The binder, a nanobody, covered a patch of a rhodanese domain-containing protein from Bacillota where a short strand and its flanking helix and loop lay beside the C-terminal residues. Most contacts came from the binder's CDR3, with others from CDR1 and CDR2. All structures and binding changes described here were predicted by computation; none was observed experimentally.

Target sequence: MNTISIYELKKISSPIIIDIRDNYSYSISHVKNAINIPYYNLLNNYSHYLNKNKRYYLYCEEGKQSLEISKRLNAFGYDTLSITGGFISFK

Starting binder sequence: QVQLVETGGGLVQAGGSLRLSCAASGRTSSIYSMAWFRQAPGTEREFVALIAGDGYINYADSVKGRFVISRDNDKNMAYLQMNSLKSEDTAIYYCGAGDENNEFVTTNRGDVDYWGQGTQVTVSS

Structure prediction before any mutation:
Amino acid sequence: MNTISIYELKKISSPIIIDIRDNYSYSISHVKNAINIPYYNLLNNYSHYLNKNKRYYLYCEEGKQSLEISKRLNAFGYDTLSITGGFISFK
Amino acid sequence: QVQLVETGGGLVQAGGSLRLSCAASGRTSSIYSMAWFRQAPGTEREFVALIAGDGYINYADSVKGRFVISRDNDKNMAYLQMNSLKSEDTAIYYCGAGDENNEFVTTNRGDVDYWGQGTQVTVSS
């Protein structure tokens, strides 16, 4: 599975959350404790940001881009899940 | 359950500096983020600077390089060092705070959980 709902995410202790939106969107409002790694930075440099021994929860604005990149990263042996519905669904 | 009180406002000449302080009292352990906003006559309250519990800091473009936000969690204080002041910085400055139960770190004034009463800053030419 490459997705997680917000309800299931809230049951996880200290999840590592990555906001893959651009810096401007992150600066306006972001999920508490989320780390900003914009989509293209993550796509081009994931080995510098991610550890294969950790689980990461990714979100974009609406959930489509984070699902796409999560599938790619997991094909490379990373452990990632896309947050269904993206940032909009937290509201 | 949280009270915020701003101090340090006043009259200053353009090019000068001021340091604002925001003292928090009450259930201060519930404060995750602290922020400064400002409001000039005839305008809406606008974001100035934010410092969050995880160390994230953000500034409005209009103050980047001139203003520095900091906090002292042991004293429940936030500070705004304002340098190179301009007449357009004249406003009432408000301290704001975000509760730890708020899911967001935000520059949107409508999502701020606690407000202070404000302190006037006037920059003369």

Residues were numbered sequentially along each chain, not by an antibody scheme. Every replacement was in the binder, and each mutant was built on and compared with the running best, initially the starting design.

In p.Glu100Arg/p.Phe104Gly, both in CDR3, the original glutamate had made a backbone hydrogen bond to target Lys32, and the phenylalanine had rested against target Val31, Phe87, Phe90 and Lys91. The pair was predicted to destabilize the complex greatly. No reliable pose emerged. Added positive charge near a lysine and removal of a large hydrophobic side chain were both plausible causes.

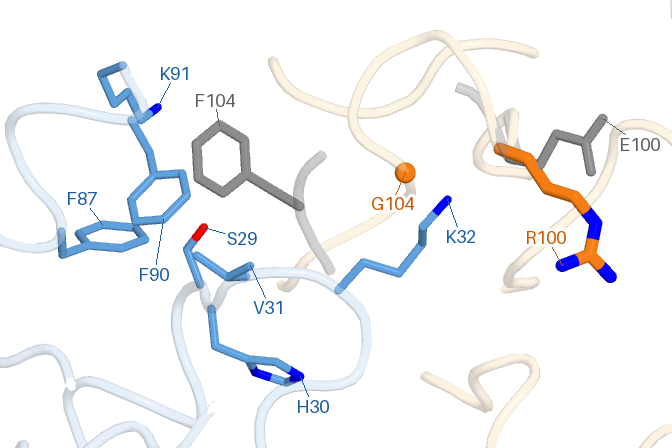
Replacements p.Glu100Arg/p.Phe104Gly overlaid on the earlier pose near target Lys32, Phe87 and Phe90, with old side chains gray, new ones orange and target residues blue. Dashes in these pictures mark polar contacts in a single prediction; a bond that most other predictions lack is treated as absent in the text.

The mutant p.Glu103Asp/p.Phe104Lys altered the same phenylalanine and its neighbor, which had formed a salt bridge with target Lys10 and a main-chain hydrogen bond with target Lys32. A predicted gain made it the running best. Asp103 kept both interactions and added contact with target Phe90 and hydrogen bonds to the backbone of target Lys91. Lys104 lay against target Phe87, Phe90 and Lys91 and bonded to the Phe90 backbone. The pair probably gripped the target's C-terminus more closely, though neither replacement was tested alone.

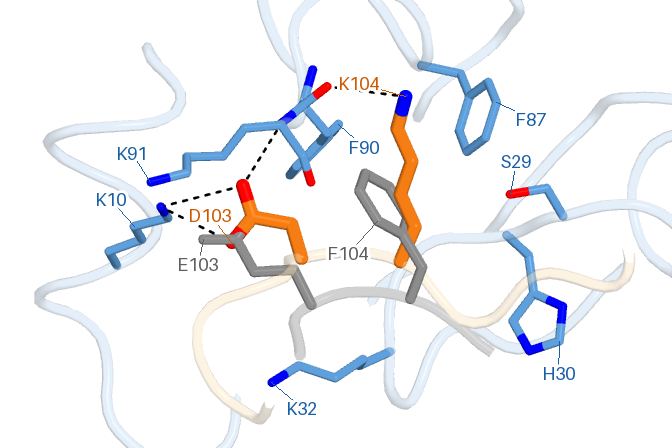
Replacements p.Glu103Asp/p.Phe104Lys with target Lys10, Lys32, Phe87, Phe90 and Lys91.

In p.Asn101Ser/p.Asn108Arg, the two CDR3 asparagines had only grazed the target, the first at Lys91 and the second at Ile28 and Ser29. This mutant was predicted to stabilize the complex and was carried forward. Ser101 made no steady contact, whereas Arg108 leaned on target Ile28. Its long aliphatic stem may have helped cover that side chain, but a contribution from Ser101 could not be excluded.

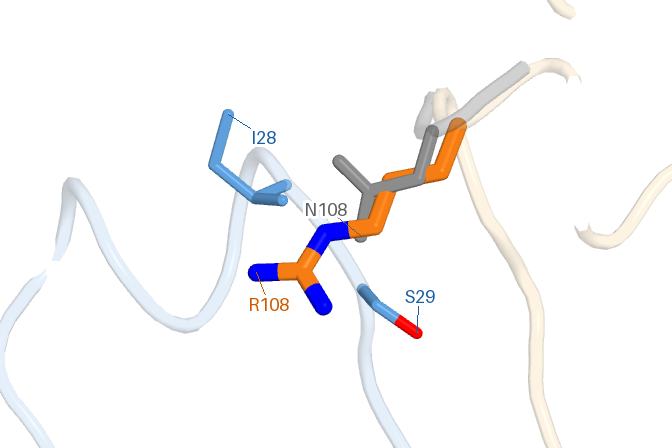
Replacement p.Asn108Arg with target Ile28 and Ser29.

The replacement p.Asp103Arg reversed the charge of the residue that linked target Lys10, Lys32, Phe90 and Lys91. The result was a large predicted loss. The binder had no dependable pose, probably because a bulky cation among lysines exchanged a salt bridge for repulsion.

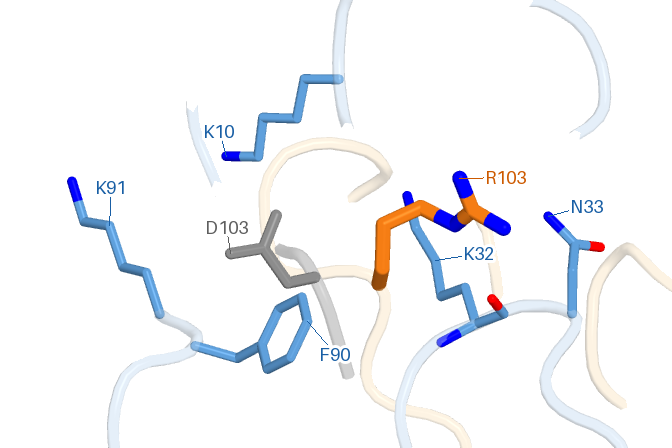
Replacement p.Asp103Arg overlaid on the earlier pose near target Lys10, Lys32 and Lys91.

For p.Thr107Ile in CDR3, the threonine had touched target Ile28 and made two hydrogen bonds to its backbone, one of them through its own main chain. A gain was predicted, and the mutant became the running best. Ile107 kept the main-chain bond and the side-chain contact, and binder Lys104 additionally reached target His30. Hydrophobic contact between the two isoleucines apparently outweighed the lost hydrogen bond.

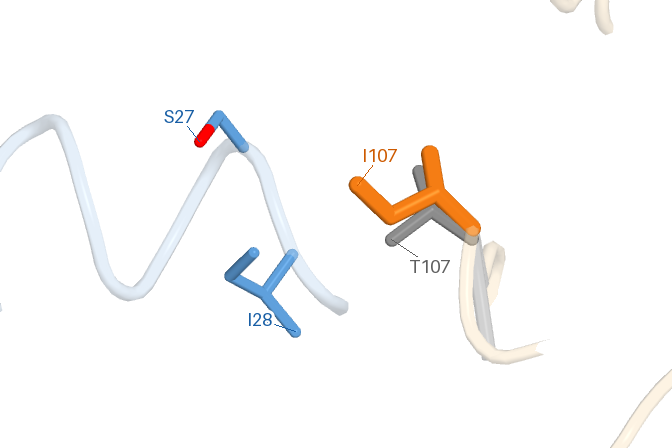
Replacement p.Thr107Ile with target Ser27 and Ile28.

The adjacent p.Thr106Pro changed a residue that by then only brushed target Ile28 and Ser29. It was predicted to destabilize the complex severely. No credible pose was found. Proline restricts the backbone and may have distorted the segment between binder Val105 and Ile107, both of which bonded to the target's main chain.

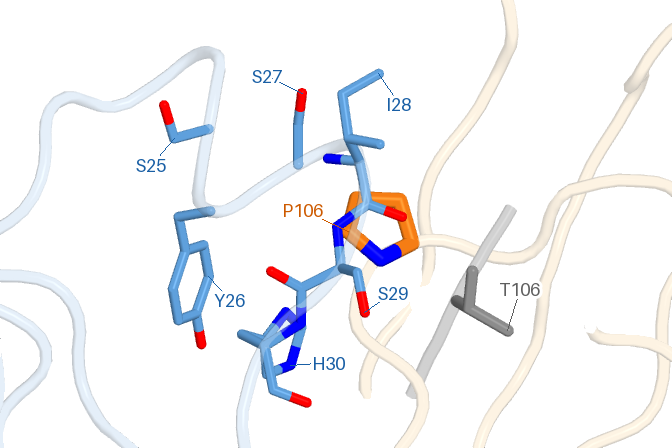
Replacement p.Thr106Pro overlaid on the earlier pose near target Ile28, Ser29 and His30.

In p.Val105Asn, the valine had made backbone hydrogen bonds with target Ser29 and His30 while lying against target His30 and Lys32. A large predicted loss followed. The pose was unresolved, suggesting that a polar amide was a poor substitute for valine, which is nonpolar and favors an extended backbone.

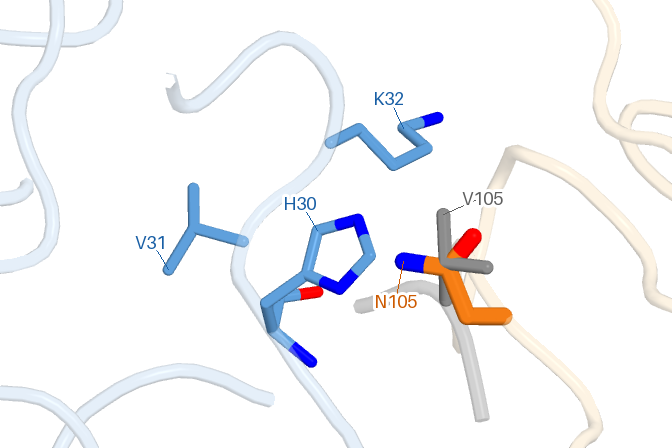
Replacement p.Val105Asn overlaid on the earlier pose near target His30, Val31 and Lys32.

The mutant p.Asn58Tyr/p.Ile107Pro replaced a CDR2 asparagine bonded to the backbone of target Ser27, along with the isoleucine paired with target Ile28. It was predicted to destabilize the complex substantially. Both new residues scarcely met the target. Binder Asp99 and Thr106 gained contacts, but Glu100 lost a salt bridge with target Lys32, and Lys104 and Arg108 left target His30 and Ile28, respectively. Proline's lack of an amide hydrogen may have broken the backbone pairing, although the bulkier tyrosine could also have contributed.

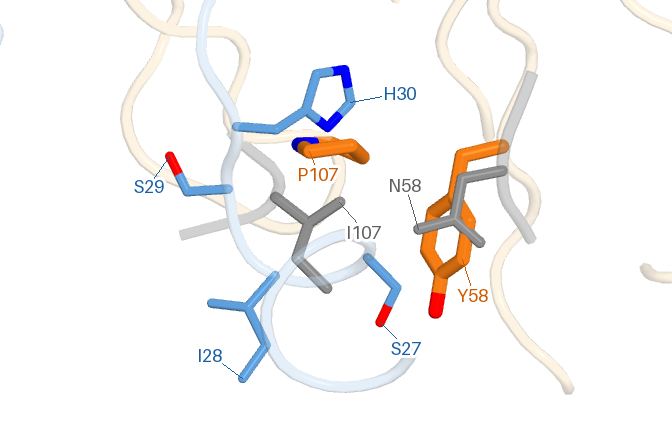
Replacements p.Asn58Tyr/p.Ile107Pro with target Ser27, Ile28 and Ser29.

In p.Lys104Leu/p.Val105Ala, the lysine had contacted target His30, Phe87 and Phe90 and bonded to the backbones of both phenylalanines, while the valine had held target Ser29, His30 and Lys32. The predicted loss was large. The binder adopted a different pose, with Leu104 against target His48 and Tyr49 and Ala105 bonded to the Tyr49 backbone. Losing the lysine's amino group, the valine's bulk, or both probably weakened the original anchorage.

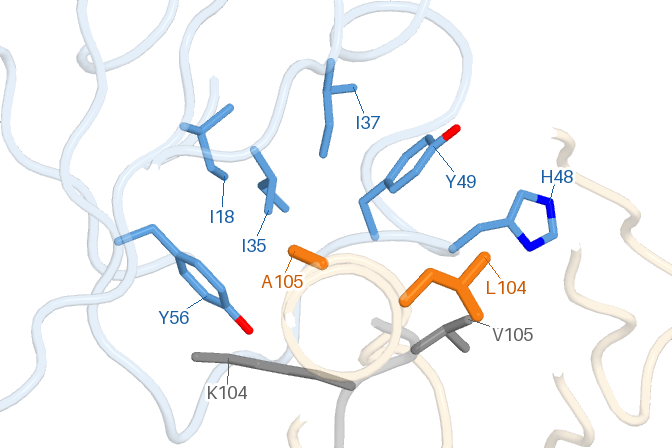
Replacements p.Lys104Leu/p.Val105Ala near target His48 and Tyr49, with the old binder overlaid on the new pose.

The replacement p.Gly110Glu affected a CDR3 position without steady target contact. Predicted stability was essentially unchanged, and the running best was retained. Glu110 also stayed clear of the target, which likely explained its lack of effect.

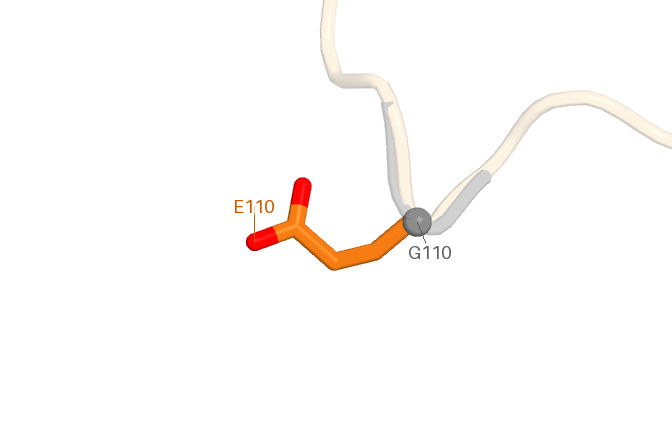
Replacement p.Gly110Glu, with no target residue close enough to be drawn.

In p.Tyr32Glu/p.Asn102Ser, the CDR1 tyrosine had rested on target Lys32, and the CDR3 asparagine had made a backbone hydrogen bond to that lysine. The pair was predicted to destabilize the complex. Both contacts persisted, but binder Glu100 lost its salt bridge with target Lys32. A second nearby carboxylate may have disturbed that pairing, though the serine's role was not isolated.

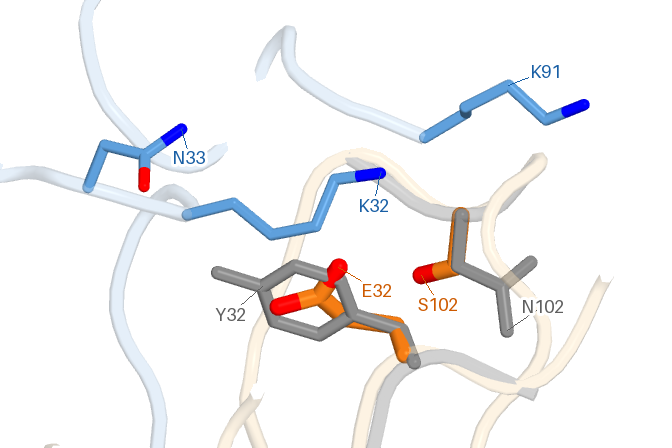
Replacements p.Tyr32Glu/p.Asn102Ser with target Lys32, Asn33 and Lys91.

With p.Glu100Ile, the affected glutamate had held target Lys32 through both a salt bridge and a backbone hydrogen bond. This brought a large predicted loss. The binder shifted to another pose, in which Ile100 just grazed target His48. The acidic side chain had probably helped to position CDR3.

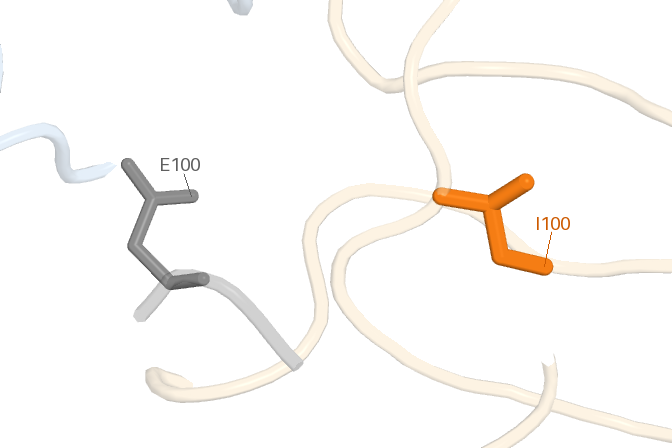
Replacement p.Glu100Ile, with the old binder overlaid on the new pose and no target residue close enough to be drawn.

The mutant p.Tyr32Phe/p.Asn102Glu again altered the tyrosine and asparagine that contacted target Lys32. It was predicted to destabilize the complex markedly. Phe32 stayed on that lysine, while Glu102 exchanged the backbone bond for a salt bridge with target Lys10, and binder Lys104 lost contact with target His30. The loop may have been pulled out of place, but the contacts did not fully explain the size of the loss.

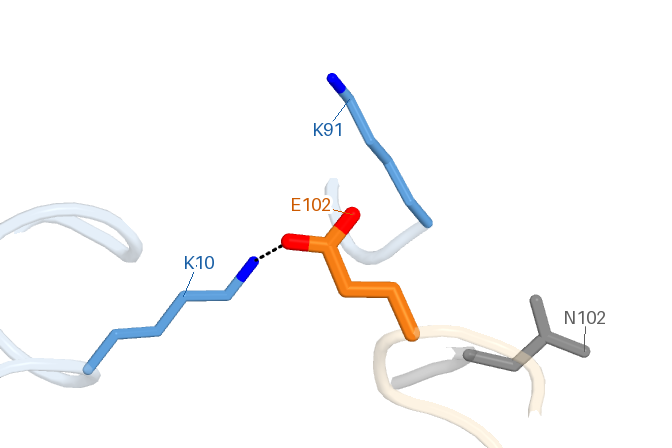
Replacement p.Asn102Glu with target Lys10 and Lys91.

In p.Asp54Phe, the CDR2 aspartate had touched target Asn33 and bonded to its backbone. A large loss was predicted. No pose could be assigned with confidence; the aromatic ring could not reproduce the polar bond and may have crowded the target loop.

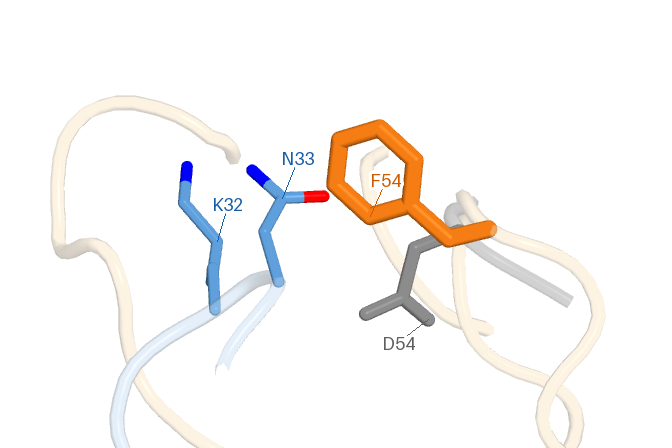
Replacement p.Asp54Phe overlaid on the earlier pose near target Lys32 and Asn33.

The single replacement p.Tyr32His exchanged the ring that lay on target Lys32. It was predicted to be roughly neutral and was not adopted. His32 kept the contact, suggesting that a smaller aromatic ring could serve about as well.

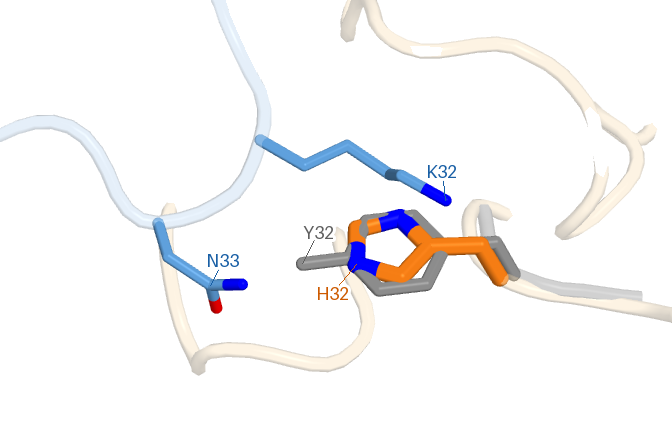
Replacement p.Tyr32His with target Lys32 and Asn33.

In p.Tyr56His/p.Asp103Gln, the CDR2 tyrosine had lain against target Tyr26 and His30, and the aspartate had bridged to target Lys10 while contacting Lys32, Phe90 and Lys91. The outcome was a large predicted loss. No trustworthy pose remained. Removal of the negative charge was a plausible cause, consistent with p.Asp103Arg, but the smaller ring at position 56 may also have mattered.

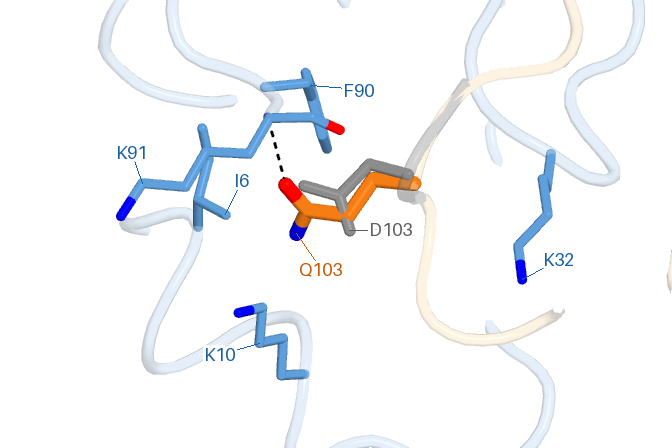
Replacement p.Asp103Gln near target Lys10, Lys32, Phe90 and Lys91.

The best design overall carried p.Asn101Ser/p.Glu103Asp/p.Phe104Lys/p.Thr107Ile/p.Asn108Arg, all in CDR3. It showed a large predicted gain over the starting design, and its interface was modelled with confidence.

Final binder sequence: QVQLVETGGGLVQAGGSLRLSCAASGRTSSIYSMAWFRQAPGTEREFVALIAGDGYINYADSVKGRFVISRDNDKNMAYLQMNSLKSEDTAIYYCGAGDESNDKVTIRRGDVDYWGQGTQVTVSS

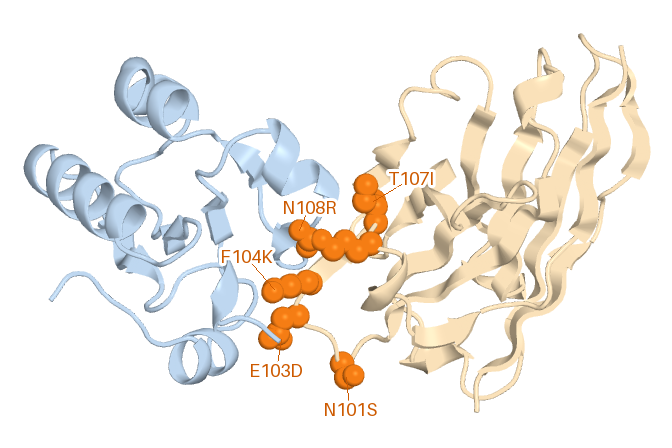
The whole final complex, with the target pale blue, the binder pale orange and side chains that differ from the start shown as orange spheres.

Overall, the predictions favored a CDR3 that paired with the target backbone from Ile28 to Lys32, with nonpolar, branched residues at binder positions 105 and 107. They favored acidic residues at binder positions 100 and 103, facing target Lys32 and Lys10. The best combination also placed binder Lys104 against target Phe87 and Phe90, Arg108 against target Ile28, and Asn102 beside target Lys32, although these were varied only in pairs. Outside CDR3, it kept small polar residues at binder positions 54 and 58 for the backbones of target Asn33 and Ser27, an aromatic ring at 32 for target Lys32, and tyrosine at 56 for target Tyr26 and His30. The predictions disfavored mutants with proline at binder position 106 or 107, no acid at 100 or 103, asparagine or alanine at 105, or a bulky ring at 54. Added acidic residues at 32, 102 or 110 brought no predicted benefit in the mutants tested, despite the nearby target lysines.